Interviewer: The target is a WG repeat-containing protein from Flavobacterium: MDFNFQPSVPRDFNKQPALISGEESLQFSNYEYLVIKDEVFEIRFRYLGGPFKEVIVTENLLAVGYQDNFYLYDRIDENALLVLPLKGYFGSLHFHEERFYVCDMESLYCIEKSGKVLWQSNSFAVDGVIIESFTPERIMVQAELDPPGGWKDFILNKKTGEILKI

The starting minibinder is: SEEKLEKFYDKVKEIFKEFGVELKGRGGVSQIVHQKSPAEQWLESNGVDLSDEQIEELFNKLKKALEEYKSQ

Folding the sequences together gives this model.
Amino acid sequence: MDFNFQPSVPRDFNKQPALISGEESLQFSNYEYLVIKDEVFEIRFRYLGGPFKEVIVTENLLAVGYQDNFYLYDRIDENALLVLPLKGYFGSLHFHEERFYVCDMESLYCIEKSGKVLWQSNSFAVDGVIIESFTPERIMVQAELDPPGGWKDFILNKKTGEILKI
Amino acid sequence: SEEKLEKFYDKVKEIFKEFGVELKGRGGVSQIVHQKSPAEQWLESNGVDLSDEQIEELFNKLKKALEEYKSQ
Repeated sequence: MDFNFQPSVPRDFNKQPALISGEESLQFSNYEYLVIKDEVFEIRFRYLGGPFKEVIVTENLLAVGYQDNFYLYDRIDENALLVLPLKGYFGSLHFHEERFYVCDMESLYCIEKSGKVLWQSNSFAVDGVIIESFTPERIMVQAELDPPGGWKDFILNKKTGEILKI
Repeated sequence: SEEKLEKFYDKVKEIFKEFGVELKGRGGVSQIVHQKSPAEQWLESNGVDLSDEQIEELFNKLKKALEEYKSQ
């Protein structure tokens, strides 16, 4: 999926960009625009997070990880389904079996397409969580416990987010 | 030590700058140094157009910097 983050609205875009970061974000001083084909979205944010940015478009849903937030937006109903503050920084975004999985600096979230957060794991990492793979019942994960280079393997219950094995 | 850590992060920033990429702060650096795939995905999502050879060279330098850090 081709997308572009940029500081200004494209010159030939004559509509109001869709605000995906929620109405409360209008008071924030940092902003950027996300351009996907002929659509333009506005993201306002309070804090800088990390270097990672991910965008997933599936049907009418726009899922965005950017700075220290995750956003889920309905492009047809034109409303923000979820504006989720993350800890530290946005790490990664996965779409698996019709659910979104979001990693931040310390933990992992499972989110339904409705925007409901099904679970959040305990904060078990110091500086990063990486999903390596999914099985039918488990999530295989690495977490940074002693940065840099202190990565350890973990196994989480996919239904609950509970840590099963260290 | 904190001085050792600061030098490591400075080294990583210098390596990225060599390839025309500016890192802002320390967030996520441990992931980028840990695995090639997160680094590639980050470069792609930020519109950084490096060849496969350049990406391999970048990651090799990051690995070397990490090895040097751990050897001290």

No assay stands behind any of this; all structures and effects on binding are a model's predictions.

Phe8→Leu + Gln31→Gly + His34→Phe would impair recognition of the target. True?

Designer: True, severely, the prediction says. In the starting design, our current lead, Phe8 rests on the target's Pro148. Gln31 nestles among target Phe52, Gly128, Ile130 and Trp151 and hydrogen-bonds to Tyr89, while His34 bonds to target Gln142. The mutant has no reliable bound structure, and the mutations can't be judged separately here.

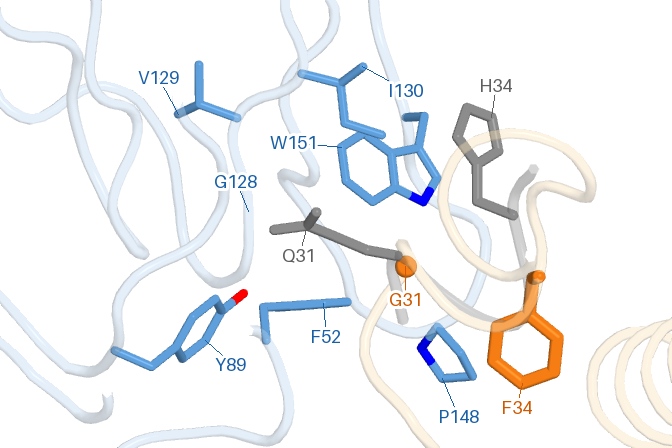
Gln31→Gly and His34→Phe overlaid on the earlier pose near target Phe52, Tyr89 and Trp151, with old side chains gray, new ones orange and target residues blue. Each close-up shows one of several predicted models, with close polar atoms joined by dashes; the text counts only contacts that most of the models share.

Interviewer: Relative to the current lead, would Leu5→Lys + Gly27→Asp + Ser30→Pro raise or lower binding?

Designer: Lower it sharply, by prediction, with no dependable pose. Leu5 and Gly27 only graze the target, but Ser30 hydrogen-bonds to its Glu144 and Trp151. Proline lacks that hydroxyl and may distort the binder's second helix, though the other mutations could contribute.

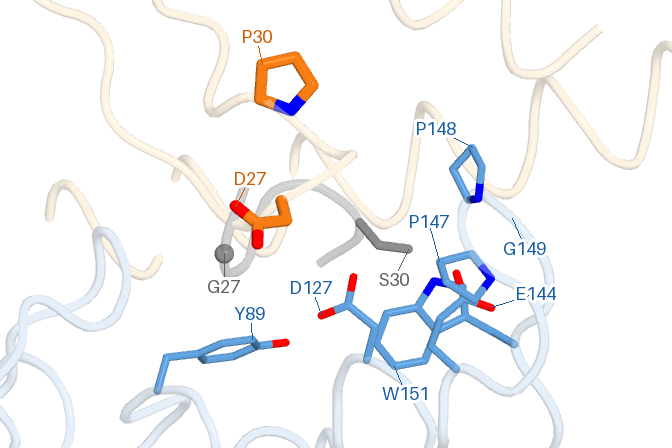
Ser30→Pro and Gly27→Asp overlaid on the earlier pose near target Tyr89, Asp127, Glu144 and Trp151.

Interviewer: Up, down, or flat: binding after Phe8→Tyr?

Designer: Flat, as modelled. Either ring lies against target Pro148, so the hydroxyl seems tolerated without adding anything. The current lead stays.

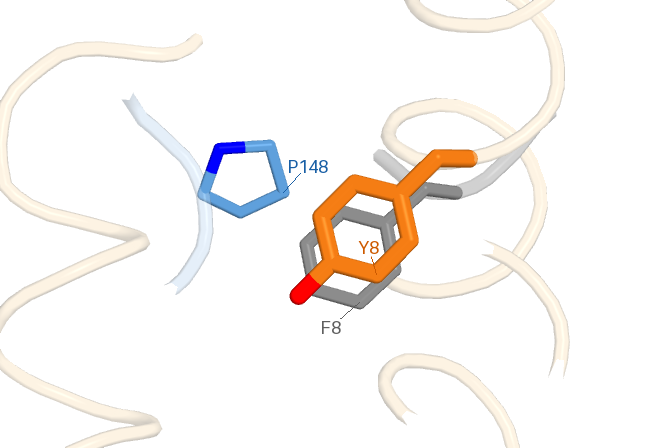
Phe8→Tyr beside target Pro148.

Interviewer: Is Leu5→Phe + Ser45→Phe expected to increase affinity?

Designer: No; a large decrease is expected. In the first helix, Phe5 reaches target Pro148, and in the third, Phe45 touches target Phe3 and Lys53. But Ser45's hydrogen bond to the target's Lys53 backbone goes, as do the bonds from binder Ser30 to target Trp151 and binder Gln41 to target Glu54. The added bulk may unsettle the fit.

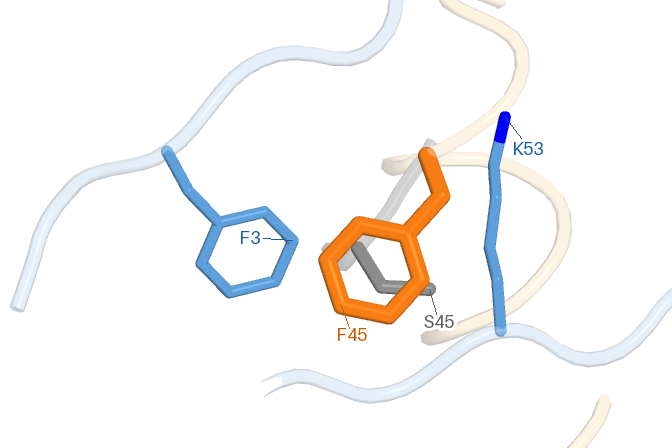
Ser45→Phe beside target Phe3 and Lys53.

Interviewer: Would Gln31→Met + Leu66→Glu make a stronger or a weaker candidate?

Designer: Neither; it is predicted to be equivalent, so it isn't kept. Met31 fills glutamine's site, lying against target Tyr89 instead of bonding to it. Glu66, in the fourth helix, still touches target Pro148 and Gly149 but brings negative charge near Glu144. Binder Ser30 swaps its usual partners for target Asp127.

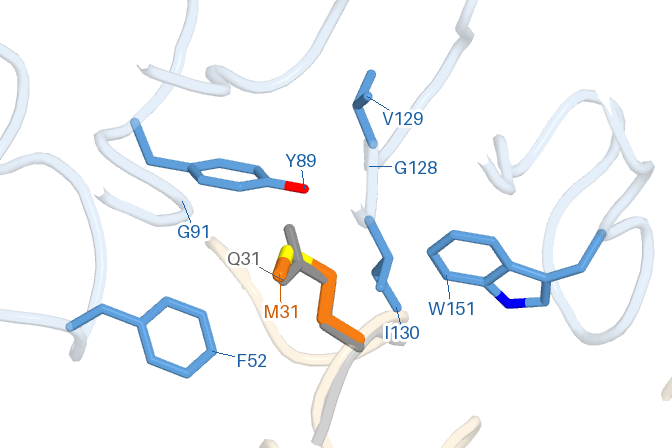
Gln31→Met among target Phe52, Tyr89, Ile130 and Trp151.

Interviewer: Gly28→Val would impair recognition. True?

Designer: True; the predicted loss is large, and no trustworthy pose remains. Gly28 sits in the loop before the second helix, just brushing target Pro51, Phe52, Tyr89 and Asp127. Presumably a side chain has no room there, or the loop needs glycine's backbone freedom.

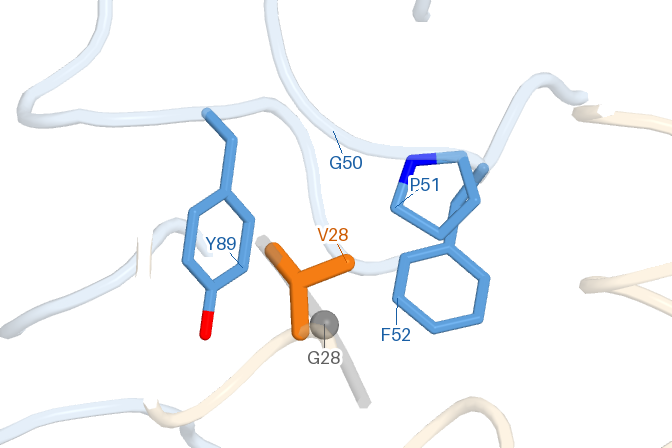
Gly28→Val near target Gly50, Pro51, Phe52 and Tyr89.

Interviewer: Would Trp42→Leu be expected to raise or lower binding?

Designer: Raise it, most likely, and this becomes the current lead. Leucine gives up tryptophan's hydrogen bond to the target's Pro51 backbone but still covers Pro51 and Phe52. Binder Leu23, Gln35 and Gln41 now settle against target Pro51, Ile130 and Glu54, respectively. A smaller hydrophobic side chain may let the third helix seat better.

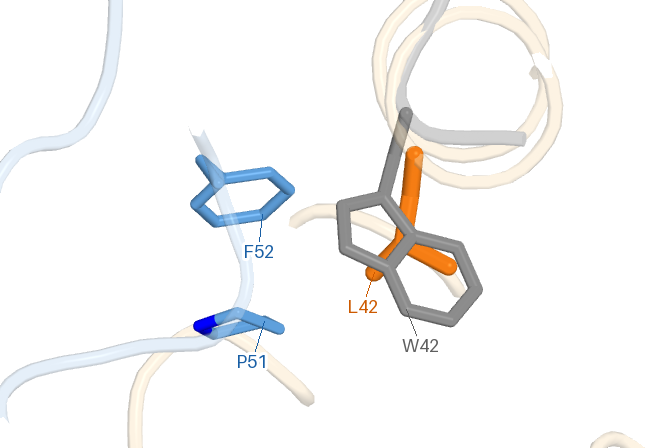
Trp42→Leu against target Pro51 and Phe52.

Interviewer: Up, down, or flat after Phe8→Glu + Gly28→Lys?

Designer: Far down in the prediction, with no credible pose. Glutamate replaces the ring on target Pro148 with a charge, and lysine puts a long side chain where valine already fared poorly. Either could be responsible.

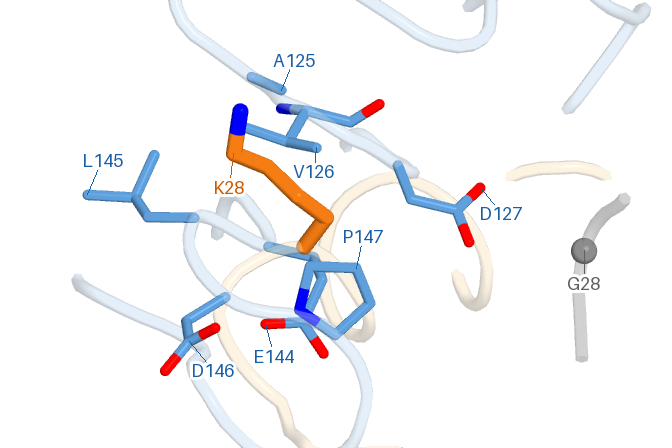
Gly28→Lys overlaid on the earlier pose near target Asp127, Glu144 and Asp146.

Interviewer: Is Gln31→Met alone expected to increase affinity?

Designer: No change is expected, and the current lead stands. Methionine keeps contact with target Phe52, Tyr89, Ile130 and Trp151. Its nonpolar chain suits those neighbors, perhaps just offsetting the lost hydrogen bond to Tyr89.

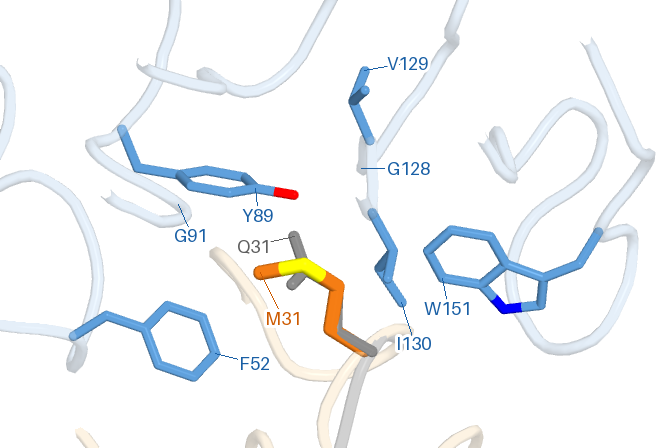
Gln31→Met among target Phe52, Tyr89, Ile130 and Trp151.

Interviewer: Would Gln31→Met + Gln35→Arg + Glu40→Lys be a stronger or a weaker candidate?

Designer: Stronger, the model suggests, and all three carry forward. Just past the second helix, Arg35 turns glutamine's hydrogen bond with target Glu132 into a salt bridge, while keeping Gln142 and Ile130. The binder's Gly28 backbone also bonds to target Asp127. Met31 was neutral alone, so the salt bridge is a plausible cause, but Lys40 could matter through overall charge despite making no lasting contact.

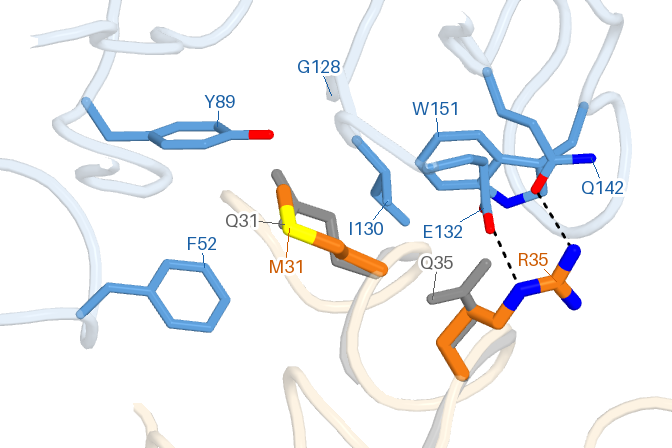
Gln31→Met and Gln35→Arg with target Phe52, Ile130, Glu132, Gln142 and Trp151.

Interviewer: Leu66→Phe would impair recognition. True?

Designer: True, according to the prediction. Leucine touches target Pro148, and the ring adds Gly149. However, binder His34 moves against Pro148 and loses its hydrogen bond to target Gln142, which may cost more than the added contact gives.

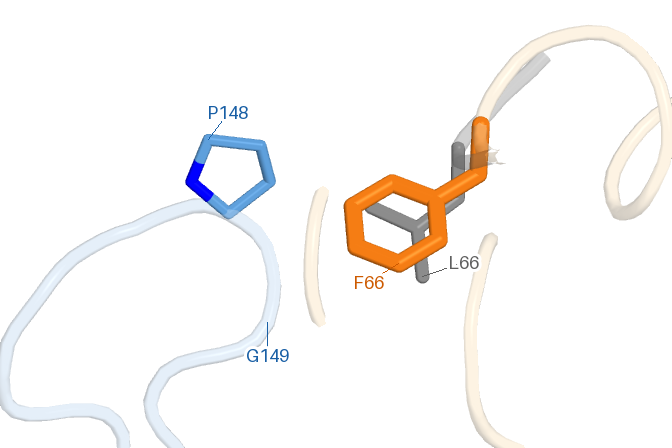
Leu66→Phe beside target Pro148 and Gly149.

Interviewer: Would Met31→Phe + Asn46→Val + Leu66→Lys raise or lower binding?

Designer: Lower it greatly, the model says. Phe31 additionally reaches target Gly128 and Val129, Lys66 stays on Pro148, and Val46 loses asparagine's faint contact. Meanwhile, binder Gly28 and Ser30 lose their hydrogen bonds to target Asp127 and Glu144, respectively. The rigid ring may displace that stretch, but its effect isn't isolated.

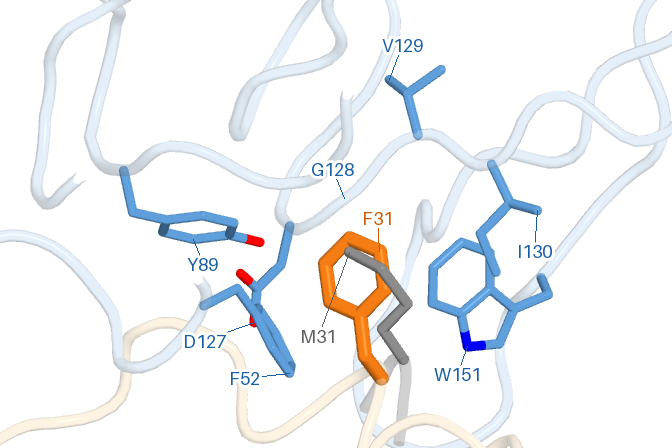
Met31→Phe among target Phe52, Tyr89, Gly128, Val129 and Trp151.

Interviewer: Up, down, or flat after His34→Phe + Arg35→Pro + Leu66→Gln?

Designer: Steeply down, as computed. Phe34 lies against target Gln142 but cannot hydrogen-bond to it. Pro35 gives up the Glu132 salt bridge and arginine's other contacts, and Gln66 slips off target Pro148. Stripping the partners from that polar patch probably hurts, though the blame can't be divided.

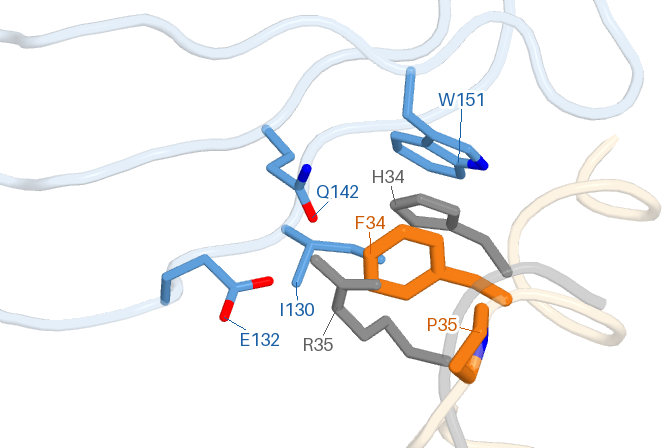
His34→Phe and Arg35→Pro near target Ile130, Glu132, Gln142 and Trp151.

Interviewer: Is Tyr9→Glu + Tyr69→Phe expected to increase affinity?

Designer: No; a decrease is expected. Phe69 rests on target Pro148 just as tyrosine does. Glu9 loses Tyr9's light touch on target Asp127 and Pro147, and binder Gly28's bond to Asp127 disappears. An acid near that aspartate may be unwelcome, but the contacts don't settle it.

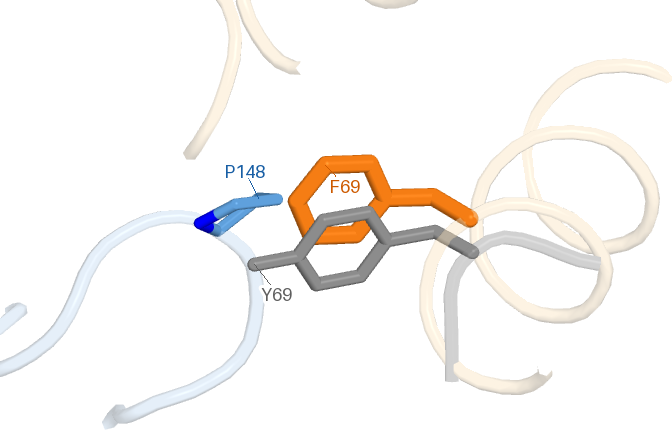
Tyr69→Phe beside target Pro148.

Interviewer: Would His34→Phe alone make a stronger or a weaker candidate?

Designer: Much weaker, by prediction. The ring keeps target Trp151 and reaches Pro148 and Gly149, but the Gln142 hydrogen bond is gone and binder Leu66 leaves Pro148. Histidine's polar ring seems important, and this mutation could account for much of the loss in the earlier mutants containing it.

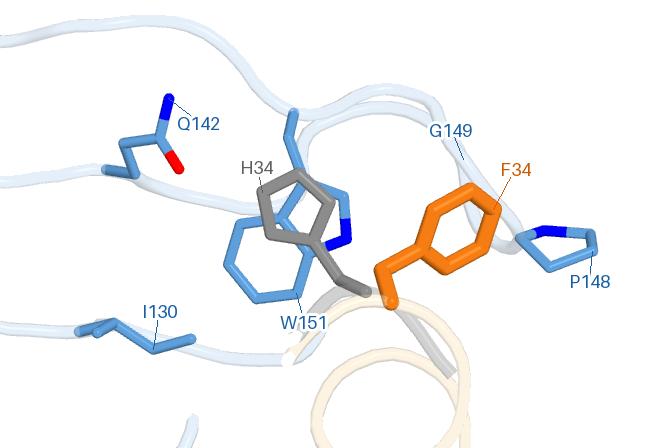
His34→Phe near target Gln142, Pro148, Gly149 and Trp151.

Interviewer: Arg26→Met + Gly27→Ala + Arg35→Gln would impair recognition. True?

Designer: Not true; predicted recognition stays steady, and the current lead remains. In the loop, Met26 loses a glancing contact with target Asp127, while Ala27 settles on Tyr89. Gln35 hydrogen-bonds to target Glu132 and Gln142. So either the salt bridge is dispensable or the loop mutations compensate.

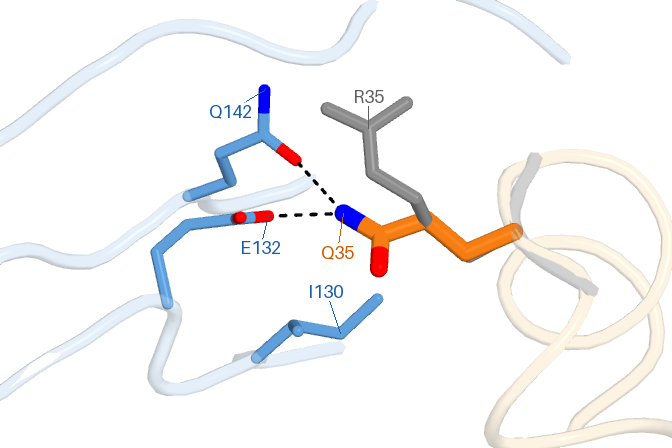
Arg35→Gln with target Ile130, Glu132 and Gln142.

Interviewer: Would Ile32→Val + Pro38→Ile be expected to raise or lower binding?

Designer: Raise it, most likely, giving a new current lead. Val32 keeps isoleucine's contact with target Phe52. Early in the third helix, Pro38 only skims target Phe52 and Ile130, whereas Ile38 presses on both, and binder Gln41 gains a hydrogen bond to target Glu54. Better coverage of that hydrophobic patch is a reasonable explanation, though neither mutation appears alone.

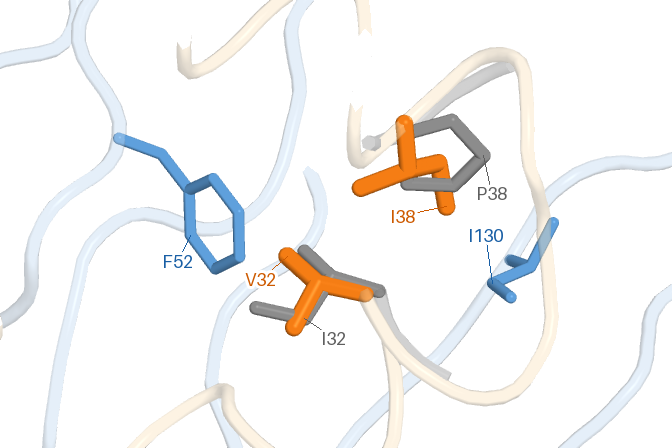
Pro38→Ile and Ile32→Val against target Phe52 and Ile130.

Interviewer: Up, down, or flat after Leu42→Met + Lys70→Ser?

Designer: Flat, in the model, so neither is kept. Met42 touches target Phe52 as well as Pro51, and binder Asn46 bonds to the Pro51 backbone, while Ser70 loses lysine's contact with target Gly149. These shifts may cancel or simply matter little.

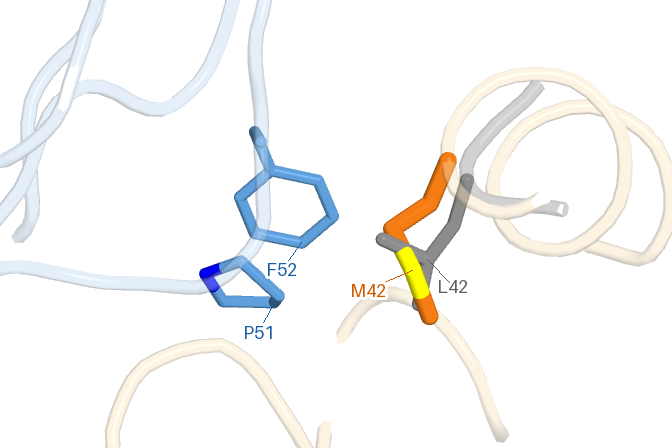
Leu42→Met against target Pro51 and Phe52.

Interviewer: Which design comes out best overall?

Designer: The one carrying Gln31→Met + Ile32→Val + Gln35→Arg + Pro38→Ile + Glu40→Lys + Trp42→Leu. It is predicted to bind far better than the start, with a confidently modelled interface: SEEKLEKFYDKVKEIFKEFGVELKGRGGVSMVVHRKSIAKQLLESNGVDLSDEQIEELFNKLKKALEEYKSQ

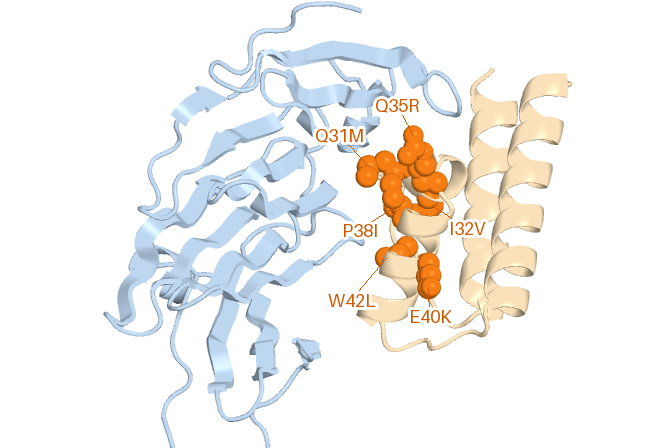
The final complex, with the target pale blue, the binder pale orange and the side chains that differ from the start as orange spheres.

Interviewer: What does this target want from a binder?

Designer: The predictions favor moderately sized hydrophobic side chains over the target's Pro51, Phe52 and Ile130, supplied by binder Leu23, Met31, Val32, Ile38 and Leu42. Leucine beats tryptophan at 42, and glutamine does as well as methionine at 31.

Alongside, they favor polar partners: binder Ser30 for target Glu144 and Trp151, His34 for Gln142, arginine or perhaps glutamine at 35 for Glu132, and Gln41 for Glu54. Target Pro148 is covered by binder Leu66 and aromatic rings at 8 and 69.

They argue against replacing binder Gly28 and against phenylalanine at 34 or 66. With less certainty, since these came in combinations, they also disfavor proline at 30 or 35, phenylalanine at 31 or 45, and glutamate at 8 or 9. Extra contact from a bulky ring tends not to pay when the surrounding hydrogen bonds are lost.